Engineer: The target is a WYL domain-containing protein from Sphingomonadales: MSTNQLLLEAIALKKCVTAVYNGVAMKLAPHVLYTKNNALFIDAITLEKHGEPPREKKLGAFHLQGLNDLQITDSHFEIDELFEPEAEKYEGAALFKISA

The starting binder is a nanobody, numbered sequentially along its chain: QVQLQESGGGLVQAGGSLRLSCTTSGFTSSIFRLSWFRQAPGEEREFVGAIIVINGSTDYADSVKGRFTISRDNAKNTFYLQMNSLKTEDTAVYYCAALDVDDLLGRRPENLKYWGQGTQVTVSS

Here is the predicted structure of the unmutated complex.
Amino acid sequence: MSTNQLLLEAIALKKCVTAVYNGVAMKLAPHVLYTKNNALFIDAITLEKHGEPPREKKLGAFHLQGLNDLQITDSHFEIDELFEPEAEKYEGAALFKISA
Amino acid sequence: QVQLQESGGGLVQAGGSLRLSCTTSGFTSSIFRLSWFRQAPGEEREFVGAIIVINGSTDYADSVKGRFTISRDNAKNTFYLQMNSLKTEDTAVYYCAALDVDDLLGRRPENLKYWGQGTQVTVSS
Repeated sequence: MSTNQLLLEAIALKKCVTAVYNGVAMKLAPHVLYTKNNALFIDAITLEKHGEPPREKKLGAFHLQGLNDLQITDSHFEIDELFEPEAEKYEGAALFKISA
Repeated sequence: QVQLQESGGGLVQAGGSLRLSCTTSGFTSSIFRLSWFRQAPGEEREFVGAIIVINGSTDYADSVKGRFTISRDNAKNTFYLQMNSLKTEDTAVYYCAALDVDDLLGRRPENLKYWGQGTQVTVSS
């Protein structure tokens, strides 16, 4: 299963993913897949870093090429209030957004 | 090699029903979303509705909600657009289009790579 397919399915099914990003093992809740500067990104809530919940919740941007060892999990998440589906960064750029 | 083929178009009286089919070949495992669009003469292409393959969820333009339904057959190689309570303003060429997971970079959401040839629907009063 390609990285693209895996992330699109995770967003559609509201399933968490695990990956190594910049050497950090993470558990992520992906909310949108979009383009920026001719590259693919997701915005996701980081649920865990190195197996521990982060101190502060944030919606971070992740370059798809930087997501190593990407795996979809059986854990589900709910849409986070930090995700603003109508944000200007997504206009004309979002390929798929999470929905209820 | 990816192909989409619409069928089922024709002439129908207002208030009638018509069922369009979109047969897919060559990449059915990589289709993430199947969408229907329509285009009347001299107008821009208009979104009608879409189905997400993995969970079957659907979304529709406001102009067709409650009248049109998208579904998929059990063999999972044909998608349907059931059009009920047709109006003359539904007259258009109808297209199916696919979001393929392997061809995302450099595409805008409205500019999909894989399209059918279109099928004409004409609704007479």

Analyst: Every structure and outcome here is a computed prediction, not a laboratory measurement.

Engineer: Do the binder mutations L to T at position 104 and G to Q at 106 strengthen binding?

Analyst: No, predicted binding gets far weaker. In CDR3, L104 rests against the target's N4, L40 and L95, while G106 only grazes target N38. The variant has no reliable bound structure. Threonine may be too small and polar for that leucine patch, but either mutation could be responsible.

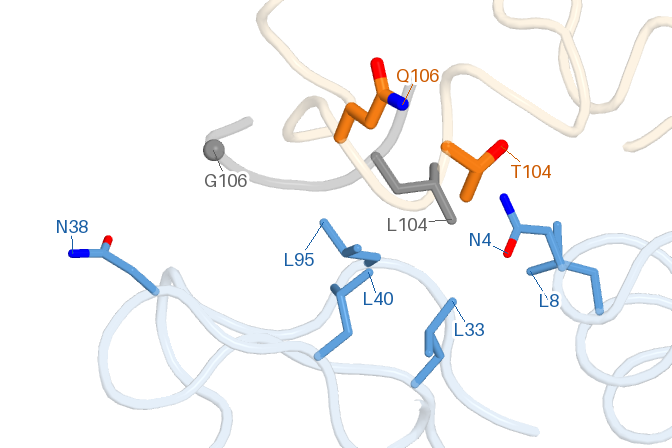
L to T at 104 and G to Q at 106 near target N38, L40 and L95, with old side chains gray, new ones orange and target residues blue. Here and below, any dashes link polar atoms that lie close in one sampled model; a bond that most other predictions lack is treated as absent in the text.

Engineer: Is F to L at position 32, with V to Q at 101, an improvement or a regression?

Analyst: A large predicted regression. F32 in CDR1 lies against target L8, A12 and F96. V101 in CDR3 touches target Q5 and L8, and its backbone hydrogen-bonds to N4. The variant cannot be placed confidently, perhaps because both hydrophobic contacts around L8 change together.

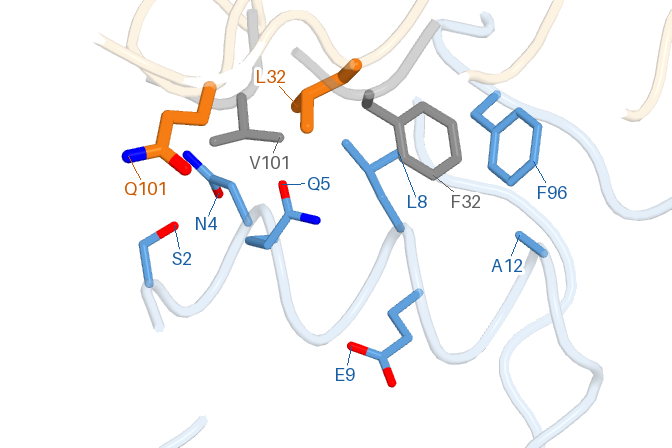
F to L at 32 and V to Q at 101, with target N4, L8 and F96.

Engineer: Are N to W at position 55, L to Q at 104 and P to N at 109 tolerated?

Analyst: No, predicted affinity falls sharply, and no dependable complex emerges. Beforehand, N55 in CDR2 contacts target L13, and P109 in CDR3 brushes target A94. Putting a polar amide into L104's largely hydrophobic site is a plausible cause, though it is not isolated.

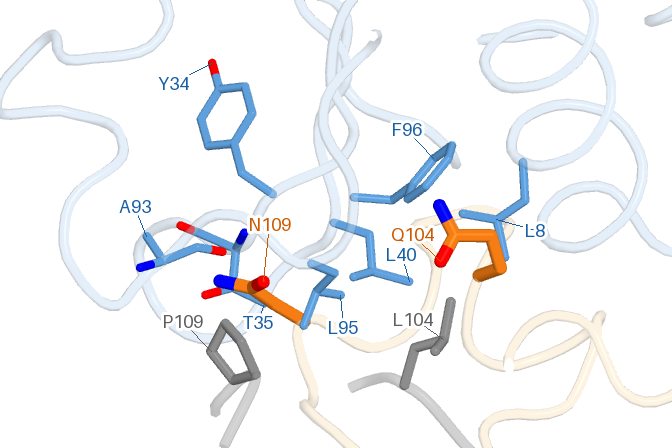
L to Q at 104 and P to N at 109, overlaid on the earlier pose near target L40, A93 and L95.

Engineer: Does I to S at position 54 strengthen binding?

Analyst: No, modelled binding weakens. I54 in CDR2 sits against target E9 and L13, whereas serine only hydrogen-bonds to E9. Binder R33 gains contact with target F96, but binder F32 loses target A12. The polar bond apparently cannot replace the lost packing.

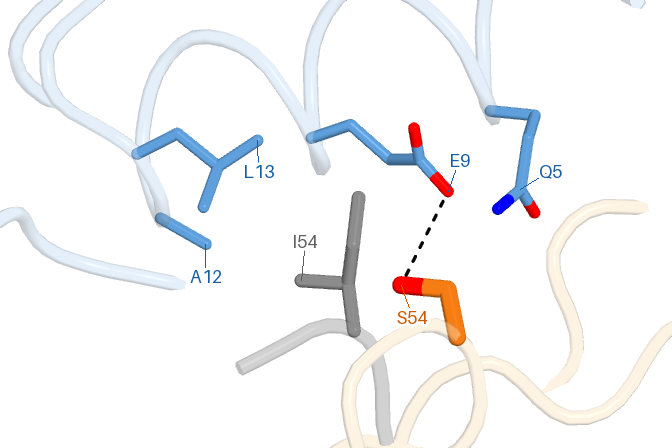
I to S at 54, beside target E9 and L13.

Engineer: Is R to I at position 33 a step forward or back?

Analyst: A long step back in predicted binding, with no convincing placement. R33 in CDR1 only skims target L95 and F96, so its contacts don't explain the loss.

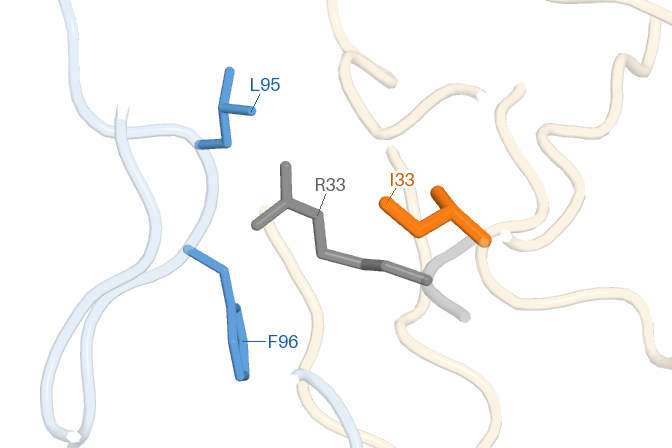
R to I at 33, near target L95 and F96.

Engineer: Are I to V at position 54 and S to R at 57 tolerated without loss of affinity?

Analyst: Yes, and predicted affinity even improves, making this the best design so far. Valine keeps the contacts with target E9 and L13. S57 in CDR2 has no stable partner, but the longer arginine hydrogen-bonds to the backbone of target A100. That reach may help, although the mutations arrive together. Both carry forward.

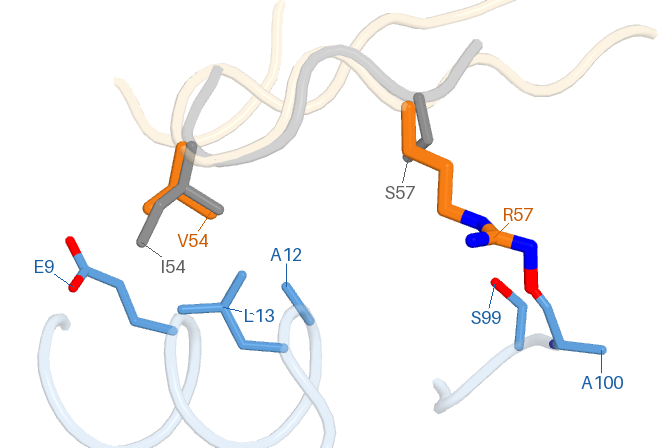
I to V at 54 and S to R at 57, with target E9, L13 and A100.

Engineer: Do R to Y at position 33, V to N at 101 and L to W at 104 tighten binding?

Analyst: No, it is predicted to be much weaker, with no trustworthy pose. The mutations disturb V101's site at target Q5 and L8, L104's at L40 and L95, and R33's faint contact with target F96. Tryptophan may be too bulky or asparagine too polar, but the effects cannot be separated.

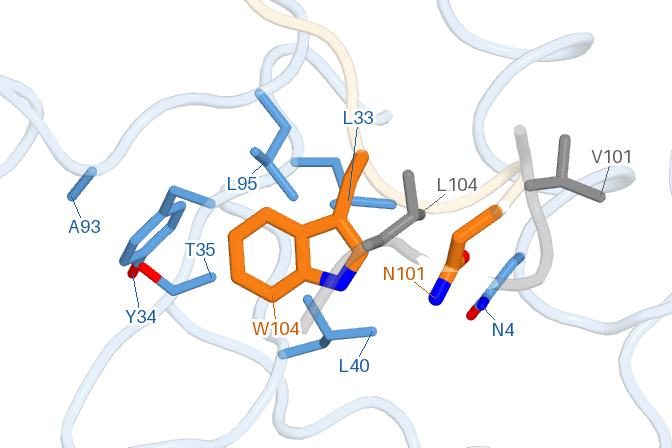
V to N at 101 and L to W at 104, overlaid on the earlier pose near target N4, L40 and L95.

Engineer: Is R to L at position 57 an improvement or a regression over the best design so far?

Analyst: A predicted regression. The hydrogen bond to target A100 disappears, and leucine merely brushes target S99. Its side chain cannot donate a hydrogen bond, which suggests that arginine offers more than bulk.

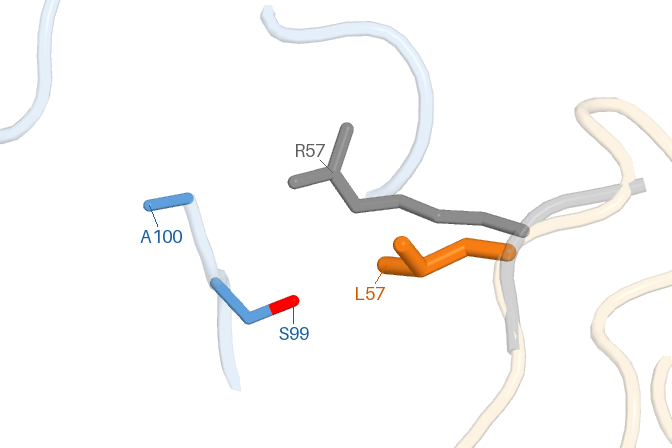
R to L at 57, beside target S99 and A100.

Engineer: Can the binder take R to S at position 57 and P to S at 109 without losing affinity?

Analyst: No, computed affinity drops. S57 loses the bond to target A100, while position 109 trades a glancing contact with target A94 for one with G92. That fits a useful role for R57, though losing proline's rigidity could also matter.

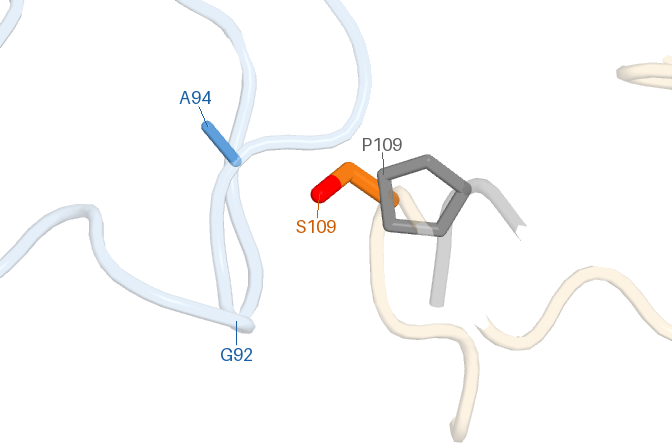
P to S at 109, near target G92 and A94.

Engineer: Does L to V at position 104 strengthen binding?

Analyst: No, predicted binding is far weaker, and the binder's placement becomes uncertain. Valine is still hydrophobic, but shorter and branched nearer the backbone. Fitting against target N4, L40 and L95 therefore seems to require leucine's length and shape.

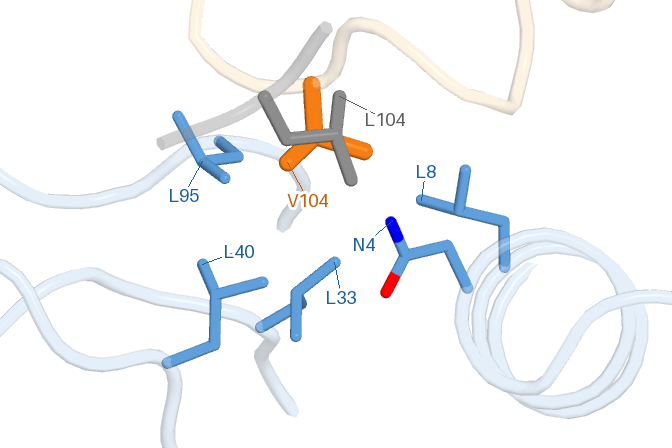
L to V at 104, with target N4, L40 and L95.

Engineer: Is F to A at position 32 a gain or a loss for binding?

Analyst: A large predicted loss, with no reliable complex. In the best design so far, F32 spans target L8, E9, A12 and F96, bridging a helix and a strand. Alanine's methyl group probably leaves that surface uncovered.

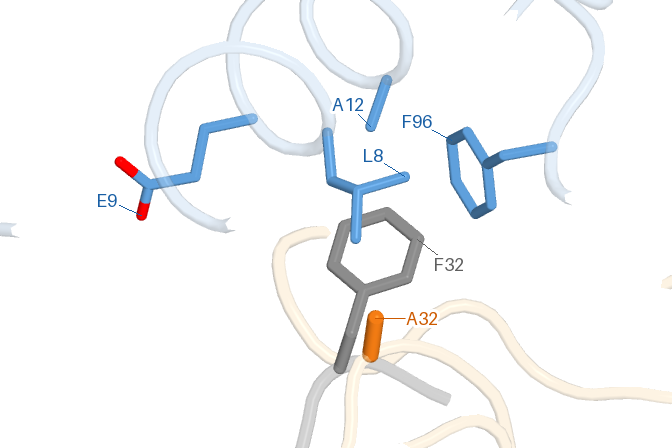
F to A at 32, with target L8, E9, A12 and F96.

Engineer: Is V to A at position 101 tolerated?

Analyst: Yes, with predicted affinity about unchanged. Alanine keeps the backbone bond to target N4 and the contact with Q5, but loses L8. Meanwhile, binder R33 gains a hydrogen bond to target L95's backbone, and binder L104 reaches target L33. The backbone may matter more here than the side chain. Without a gain, V101 stays.

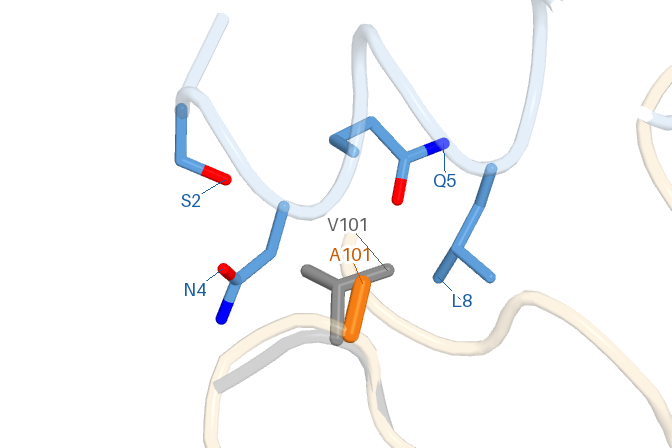
V to A at 101, beside target N4, Q5 and L8.

Engineer: Do F to W at position 32 and L to W at 104 make binding stronger?

Analyst: No, modelled binding is far weaker, with no credible docked arrangement. F32 already fits against target L8 and F96, and L104 against L40 and L95. Larger rings may crowd either site or both.

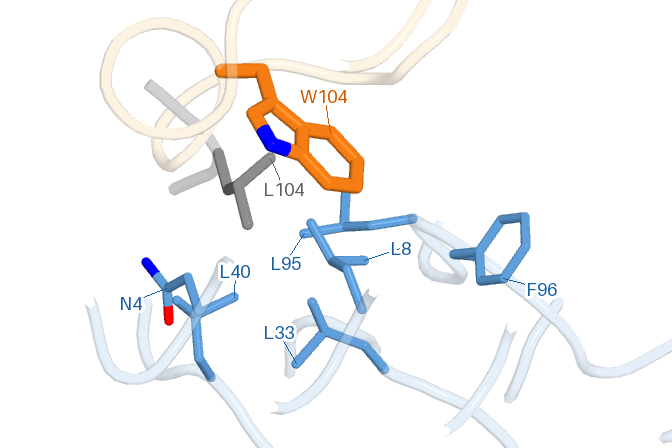
L to W at 104, with target L8, L40, L95 and F96.

Engineer: Is F to V at position 32, with N to W at 55, an improvement or a regression?

Analyst: A large predicted regression, leaving the pose unresolved. The binder gives up its ring against target L8 and F96, and an asparagine that touches target L13 and hydrogen-bonds to A12's backbone. The alanine trial at 32 suggests that ring loss could suffice, so tryptophan's share is unknown.

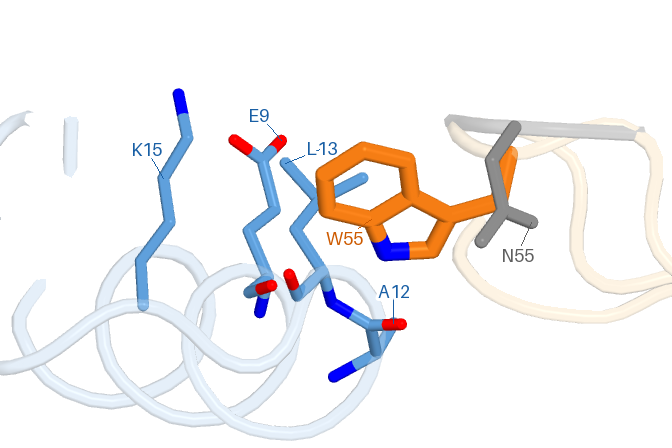
N to W at 55, overlaid on the earlier pose near target A12 and L13.

Engineer: Is L to F at position 99 tolerated without loss of affinity?

Analyst: Yes, and affinity is predicted to rise. L99 in CDR3 makes no lasting contact, whereas phenylalanine reaches target L95, plausibly extending the hydrophobic interface. Binder D102 also gains a hydrogen bond to target S2. This becomes the best design so far.

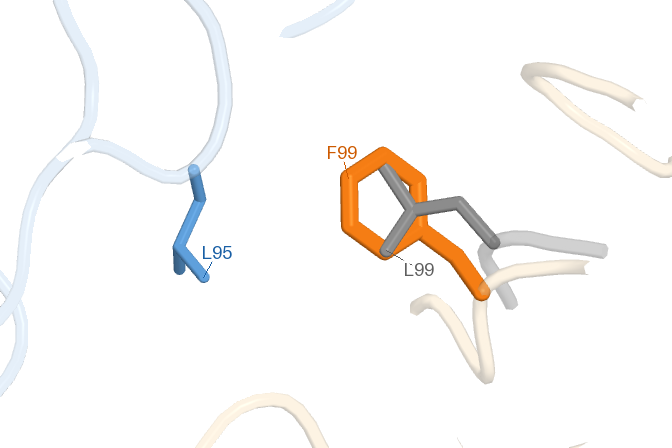
L to F at 99, beside target L95.

Engineer: Do V to I at position 54, N to D at 55 and F to L at 99 strengthen binding?

Analyst: Yes, predicted binding strengthens, and all three are kept. The pose shifts, and I54 lies against target L8, E9, A12 and F96, where valine meets E9 and L13. Position 55 exchanges its bond to target A12's backbone for contact with F96. Binder R57 also leans on F96 and hydrogen-bonds to target K97's backbone.

Binder L99 loses target L95, but binder F32 picks it up while leaving A12, and binder V101 leaves target L8. Closer packing around F96 may outweigh those losses, though no single mutation can take the credit.

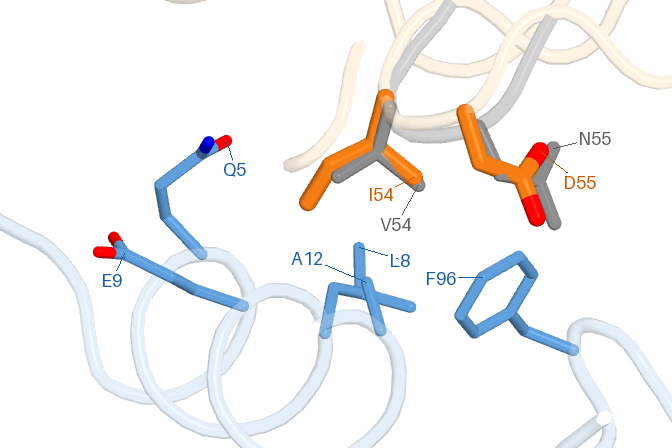
V to I at 54 and N to D at 55, with the old binder overlaid on the new pose near target L8, A12 and F96.

Engineer: Which design is best overall?

Analyst: That one, with a confidently modelled interface and far better predicted binding than the start: QVQLQESGGGLVQAGGSLRLSCTTSGFTSSIFRLSWFRQAPGEEREFVGAIIVIDGRTDYADSVKGRFTISRDNAKNTFYLQMNSLKTEDTAVYYCAALDVDDLLGRRPENLKYWGQGTQVTVSS

Positions 54 and 99 have reverted, so its only net mutations are N to D at 55 and S to R at 57.

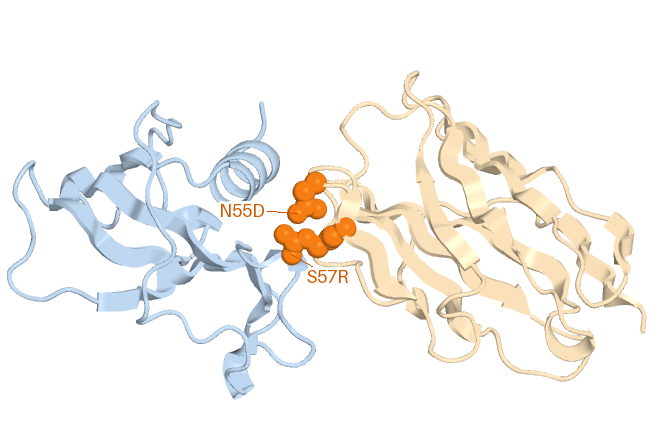
The final complex, with the target pale blue, the binder pale orange and side chains that differ from the start as orange spheres.

Engineer: What does this target want from a binder?

Analyst: The predictions favor closely fitted hydrophobic side chains: phenylalanine at 32 against target L8, L95 and F96, leucine at 104 against N4, L40 and L95, and isoleucine or valine at 54 on the target's helix. Binder I52 and L105 add packing but are never varied.

Around that core, they favor arginine at 57 reaching the target's backbone, alongside aspartate at 55 in the shifted pose. Valine or alanine at 101 preserves the backbone bond to target N4. Binder D102 hydrogen-bonds to target S2, and binder R107 to T35 and G92. Phenylalanine at 99 helps in the earlier pose, but the best design does without it.

They disfavor shrinking F32 or L104, serine at 54, leucine at 57 and isoleucine at 33, despite R33's slight contact. Tryptophan at 32, 55 or 104 and polar residues at 101 or 104 also look risky, though these appear only alongside other mutations.